Student: One phenylalanine of the target, a TIGR01841 family phasin from a Gammaproteobacteria bacterium, meets both interface helices of this minibinder.

The target is MKSNQFDFTKMFQQFDLQEMTKKMQEAFNFDFSAINEAQSKNLEVMMSTNKAFADGAQAVLEKQAEMFQAAMKEASTAASELAGSGSPQEVATKQAELMKVAYETALKNIAEISEMAKKTQDEVSEKISARIAESMQELKDSMAKIS

The starting binder is SSSSSSKSGKGLSKKERKKMKAKIIILLILSVEINLFLLKHQVSLAGGNADPNVIEAAEEAAALMKEINSGPHTLKEAKKMKKKFKKIKKKVKN

Here is the predicted structure of the unmutated complex.
Amino acid sequence: MKSNQFDFTKMFQQFDLQEMTKKMQEAFNFDFSAINEAQSKNLEVMMSTNKAFADGAQAVLEKQAEMFQAAMKEASTAASELAGSGSPQEVATKQAELMKVAYETALKNIAEISEMAKKTQDEVSEKISARIAESMQELKDSMAKIS
Amino acid sequence: SSSSSSKSGKGLSKKERKKMKAKIIILLILSVEINLFLLKHQVSLAGGNADPNVIEAAEEAAALMKEINSGPHTLKEAKKMKKKFKKIKKKVKN
């Protein structure tokens, strides 16, 4: 059920009118090769952008793991510093300072993750826009040849 | 330019050849436009944050492509599919 809604490799289908293509080639001497090439390039861009999304997602996961490991190291250091404190007031003050630093670090990490994701989205969107413009021109040129 | 070849179209009248040509052109253009529509919305759909209207339109466009590939069609059916895709595109703003 859930695997078929967003399977982009299955959403792209090349034009497949094998019987009609054969009859049109015989009757009109029309070569579909330019249209097939354009569709193949569109599929290549679809697959390339899927790979770019996967690579970008992997990079984000790796960065998040690094951030988590750094946060655990900082928490361990904070626990050691608190264990050495003498008065309840000193512990409370130090806890508040450590919480402030952790909050600021979390905000910085969120910003870094957001920028990584934006870079991937921008690169992919640029590639898609360029291919769409090329495809439209190729289609217009091919249709002019059918006259 | 190919008027002398009208007899080489075995069993097809000039009128039938014209209808067959028109049908194939409509289906070719439609198939390319459907795939470009899906490509255009790939980023939104891949992210899972797509507007429900975009999700619905993409599903309908993919189903229309399956219909195009599922068998022979008449010229009337090809024109109907073209109108259907036009309605699908209207569900989303580019």

What surrounds that residue?

Tutor: That is the target's F15, part of a largely hydrophobic site with polar spots such as Q39 and N50. All structures and binding effects here are computed estimates, untested by experiment.

Student: With V43M and N69W in the binder, what outcome would you anticipate?

Tutor: A large predicted decline. V43, in the first helix, lies against the target's Q121 and V124, while N69, in the second, hydrogen-bonds to the target backbone at Q14 and D16. The variant has no reliable modelled pose, and either larger side chain could be responsible.

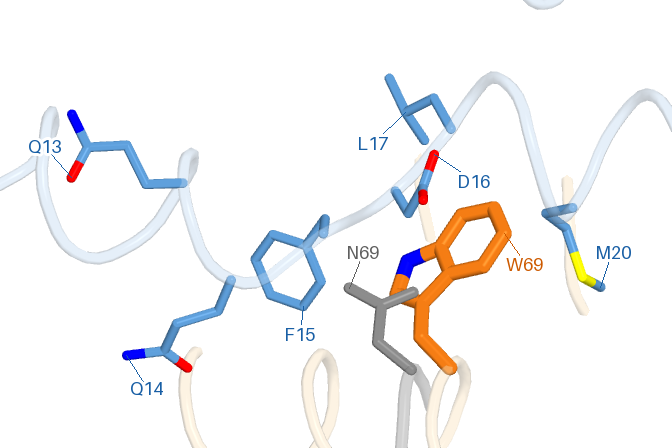
N69W near target Q14 and D16, with the old side chain gray, the new one orange and target residues blue. These views use one predicted model apiece and draw its polar contacts as dashes; the text counts only contacts that most of the models share.

Student: Is L39F a gain or a loss?

Tutor: Seemingly a heavy loss, with no dependable pose predicted. Binder L39 nestles among target V45, M46, I128 and R131, where a rigid ring probably fits badly.

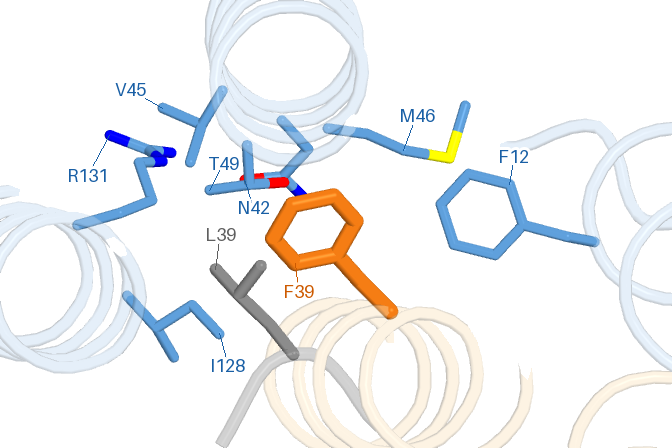
L39F with target V45, M46, I128 and R131.

Student: Is N35Q with A46Q worse than the working design?

Tutor: No, it is predicted to be better, and both edits stay. In the first helix, Q35 trades a hydrogen bond to target Q13's backbone for bonds to Q39's backbone and N42. Q46 keeps alanine's contact with target F53, adds F8, and bonds to N50, which binder Q42 releases. Longer reach may help at either position.

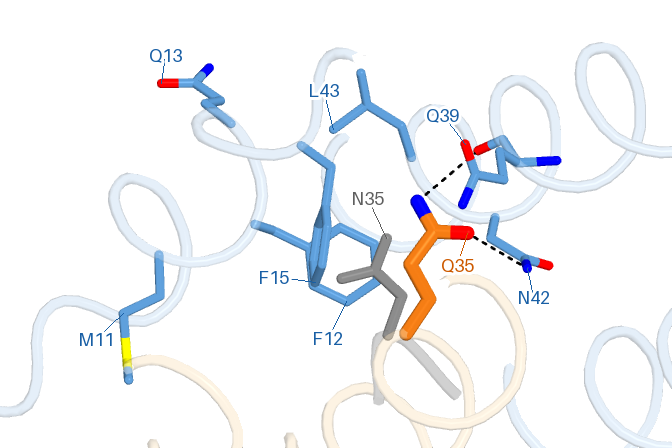
N35Q with target Q13, Q39 and N42.

Student: Choose a label for K40N: beneficial, detrimental or neutral.

Tutor: Neutral in the model, so lysine stays. Both side chains touch target I132, suggesting the charge adds little.

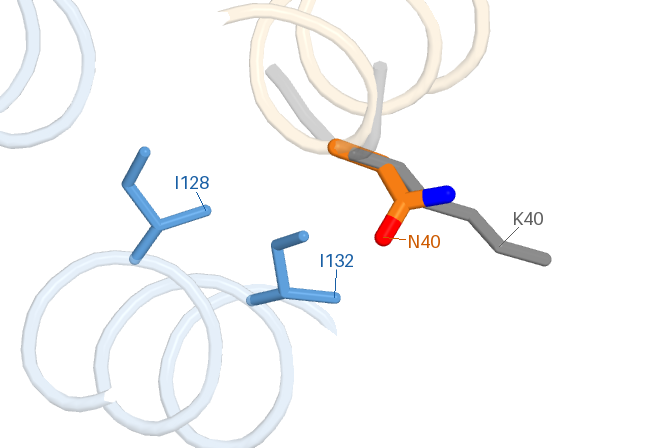
K40N with target I128 and I132.

Student: Does the binder's M20L outperform the working design?

Tutor: No, they are expected to perform alike, and methionine remains. Either hydrophobic side chain rests against target F28.

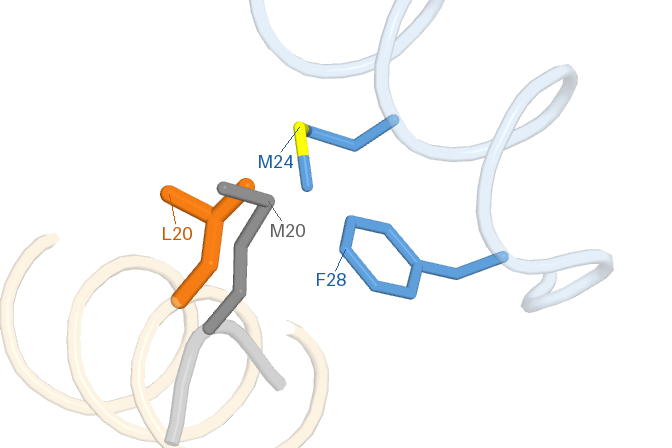
Binder M20L with target M24 and F28.

Student: Does G47T help or harm binding?

Tutor: It helps, by prediction, and joins the working design. Glycine makes no steady contact, whereas threonine reaches target F53, plausibly covering exposed ring surface. Binder S31 also gains a hydrogen bond to target Q39.

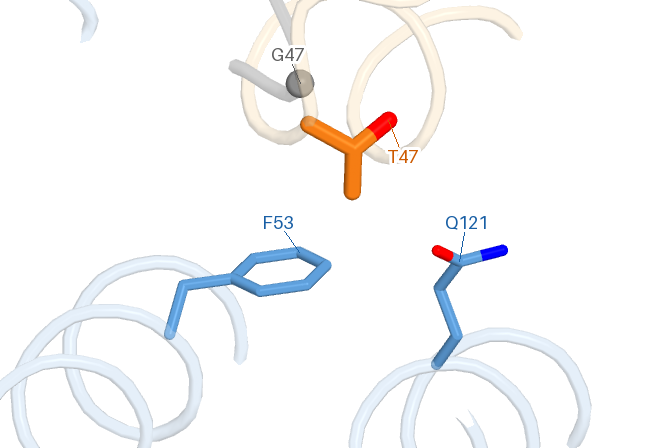
G47T with target F53 and Q121.

Student: What would you anticipate from R17I with L36F?

Tutor: A steep predicted decline, leaving no trustworthy pose. In the working design, R17 touches target F28, and L36 sits against target I132 and S135. A ring might crowd that spot, but losing the arginine could also matter.

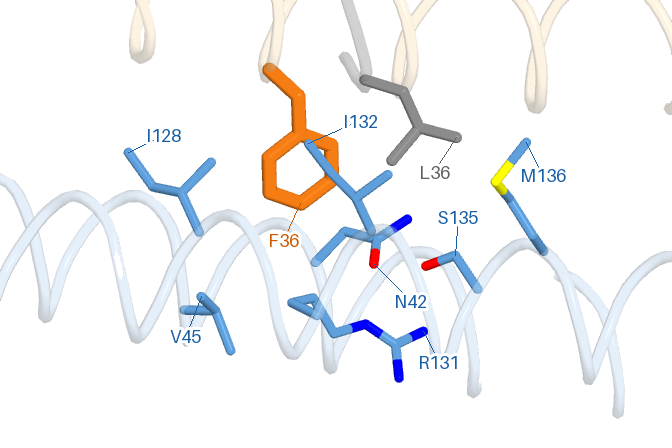
L36F with target I132 and S135.

Student: Is I24A with A62N a gain or a loss?

Tutor: Seemingly a wash in the model, so neither is kept. A24 retains target M24 but loses the isoleucine's contacts with target M20 and F32. N62, in the second helix, touches target F6 and M11 just as alanine does.

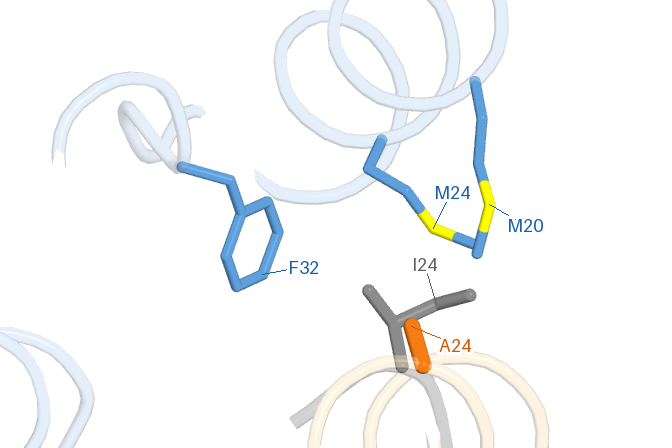
I24A with target M20, M24 and F32.

Student: Is S31M with Q35L worse than the working design?

Tutor: No, their predicted binding is comparable, and the working design stands. M31 reaches target L17 and M20, bonding to Q39 through its own backbone. L35 gives up glutamine's hydrogen bonds but lies against target L43 and M46. Hydrophobic packing may make up for the lost polar contacts.

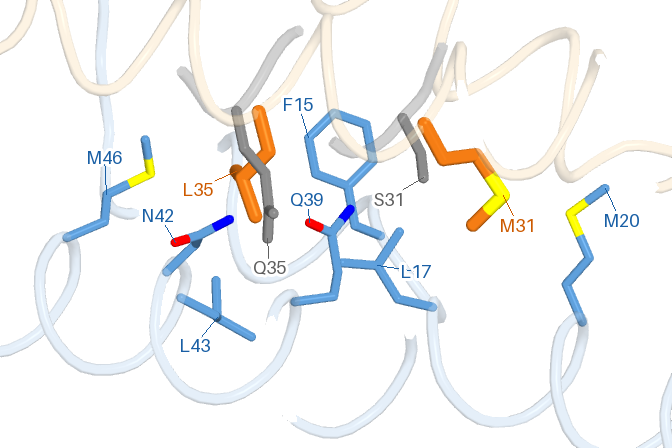
Q35L and S31M with target L17, M20, Q39, N42, L43 and M46.

Student: Which label suits A62L: beneficial, detrimental or neutral?

Tutor: Neutral, as computed, so alanine stays. Leucine adds target K10 and Q14 to F6 and M11, a reminder that more contact need not improve a design.

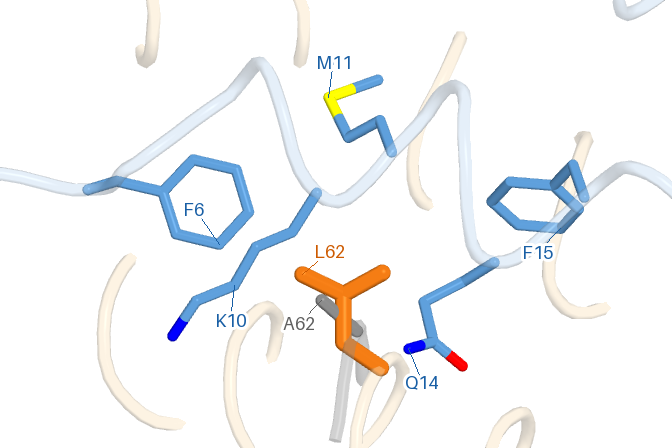
A62L with target F6, K10, M11 and Q14.

Student: Does A62T with K66P outperform the working design?

Tutor: No, they are predicted to perform alike, and neither is adopted. T62 exchanges target F6 for Q14, which P66 touches as lysine does. Proline usually strains a helix, though no net cost shows here.

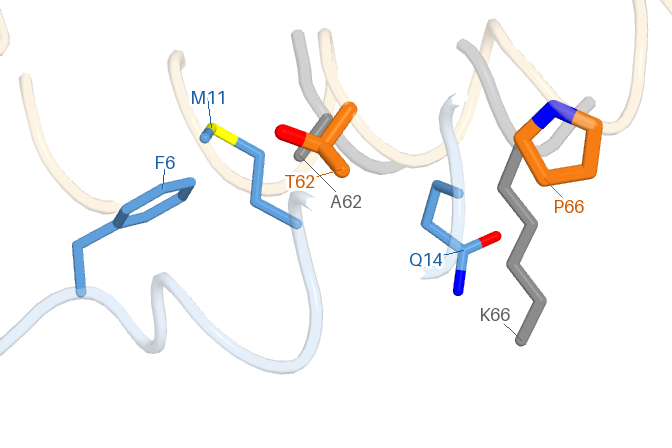
A62T and K66P with target F6, M11 and Q14.

Student: Does I24A with N69K help or harm?

Tutor: The pair helps predicted binding, and both carry forward. By this round, N69 bonds only to target Q14's backbone. K69 bonds to the backbone of Q13, Q14 and D16 and touches L17, as suits a flexible chain whose amine can reach carbonyl oxygens. A24 now meets target F28 and F32, while binder L27 and L28 take up target M24. The earlier wash involving I24A points toward lysine, without isolating it.

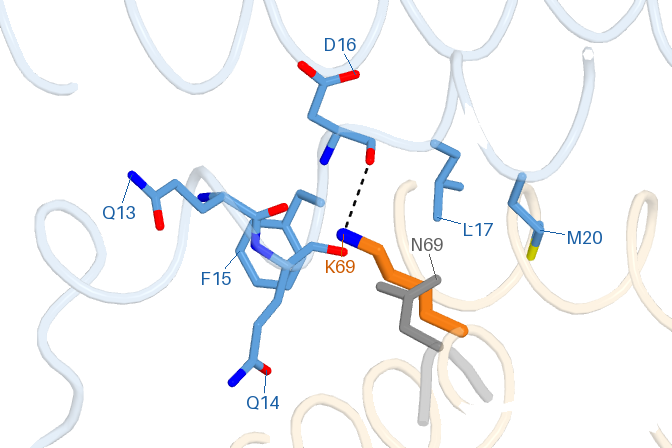
N69K with target Q13, Q14, D16 and L17.

Student: What would you anticipate from S31W with I55S?

Tutor: A predicted decline, so both are dropped. W31 leans on target F15 and Q39 but forfeits serine's hydrogen bond. S55 only grazes target F6, where isoleucine has no steady contact. Tryptophan's bulk may shift the fit, since binder A24 loses target F28 and F32, but serine could also weaken the second helix.

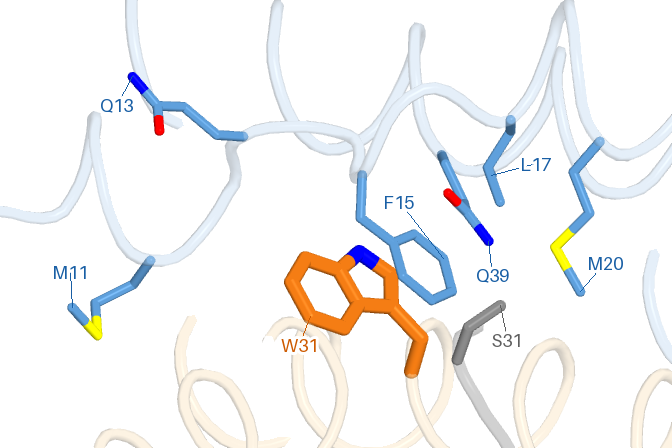
S31W with target F15 and Q39.

Student: On this working design, is K40N a gain or a loss?

Tutor: Seemingly neither in the model, and it is left out. Lysine now just brushes target I128 and I132, and asparagine settles against I132 without evident benefit.

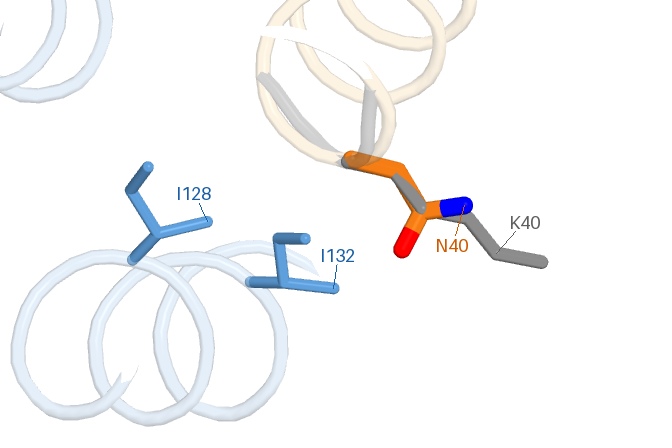
K40N beside target I128 and I132.

Student: Is Q46N worse than the working design?

Tutor: No, they are predicted to be comparable, and glutamine stays. The shorter amide keeps target F8 and F53 but loses the hydrogen bond to N50, so that bond appears dispensable.

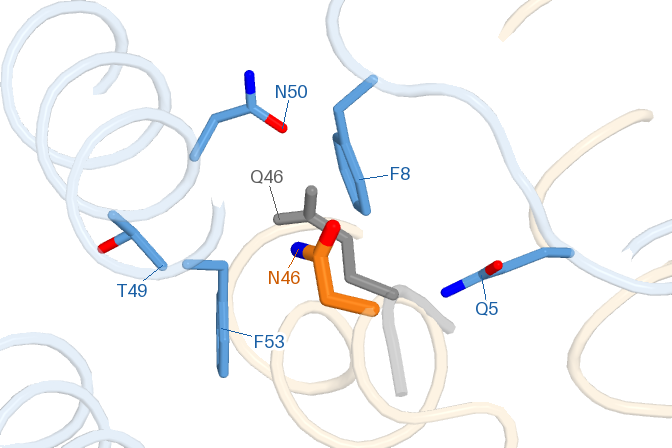
Q46N with target F8, N50 and F53.

Student: Choose a label for L36Q with L45Q: beneficial, detrimental or neutral.

Tutor: Strongly detrimental, by prediction. Q36 bonds to target S135 but loses I132. Q45 keeps target F6 and F8 and bonds to F6's backbone. The new bonds probably cannot repay putting polar amides against hydrophobic surface, though each edit's share is unknown.

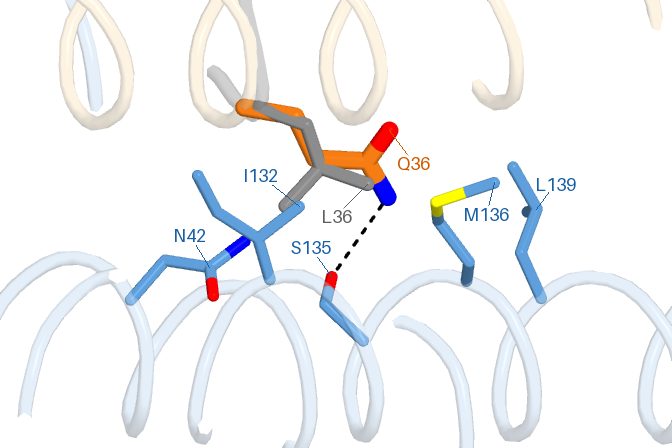
L36Q with target I132 and S135.

Student: Does K40F with K66R outperform the working design?

Tutor: No, it is expected to underperform, and both lysines stay. F40 meets target I132, and R66 keeps target Q14. Those contacts don't explain the decline, although elsewhere binder S31 loses its bond to target Q39.

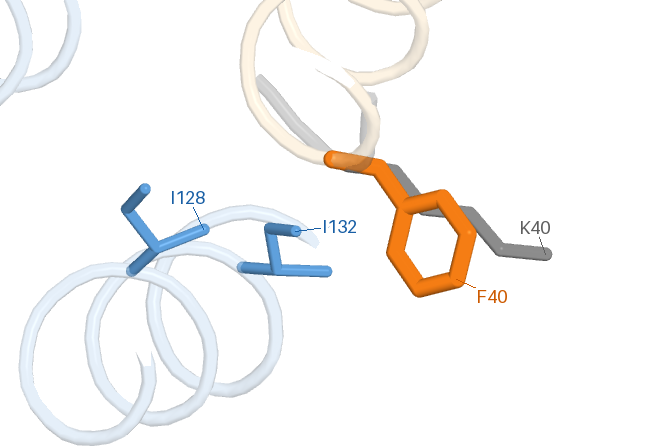
K40F with target I128 and I132.

Student: Which design comes out best overall?

Tutor: The one carrying I24A, N35Q, A46Q, G47T and N69K, with a confidently modelled interface and far better predicted binding than the start.

Its sequence is SSSSSSKSGKGLSKKERKKMKAKAIILLILSVEIQLFLLKHQVSLQTGNADPNVIEAAEEAAALMKEIKSGPHTLKEAKKMKKKFKKIKKKVKN

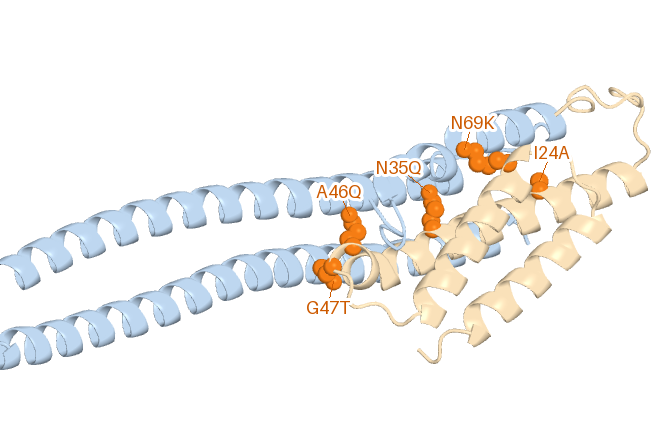
The final complex, with the target pale blue, the binder pale orange and side chains that differ from the start as orange spheres.

Student: So what does this target want from a binder?

Tutor: The predictions favor an aliphatic face on the first helix: binder L28, V32, L36 and L39 against target F32, L139, I132 and M46, with L45 beside target F6 and F8. They favor threonine over glycine at binder position 47, next to target F53. With less certainty, since the edits come in pairs, they favor an amide at 46, glutamine at 35 near target Q39 and N42, and lysine at 69 facing the backbone from Q13 to D16, together with alanine at 24. Leucine also serves at 35 alongside M31, and position 62 tolerates varied side chains.

The clearest thing to avoid is phenylalanine at 39. Aromatics at 31, 36, 40 and 69, and glutamines at 36 and 45, are also suspect, though each appears only alongside another edit.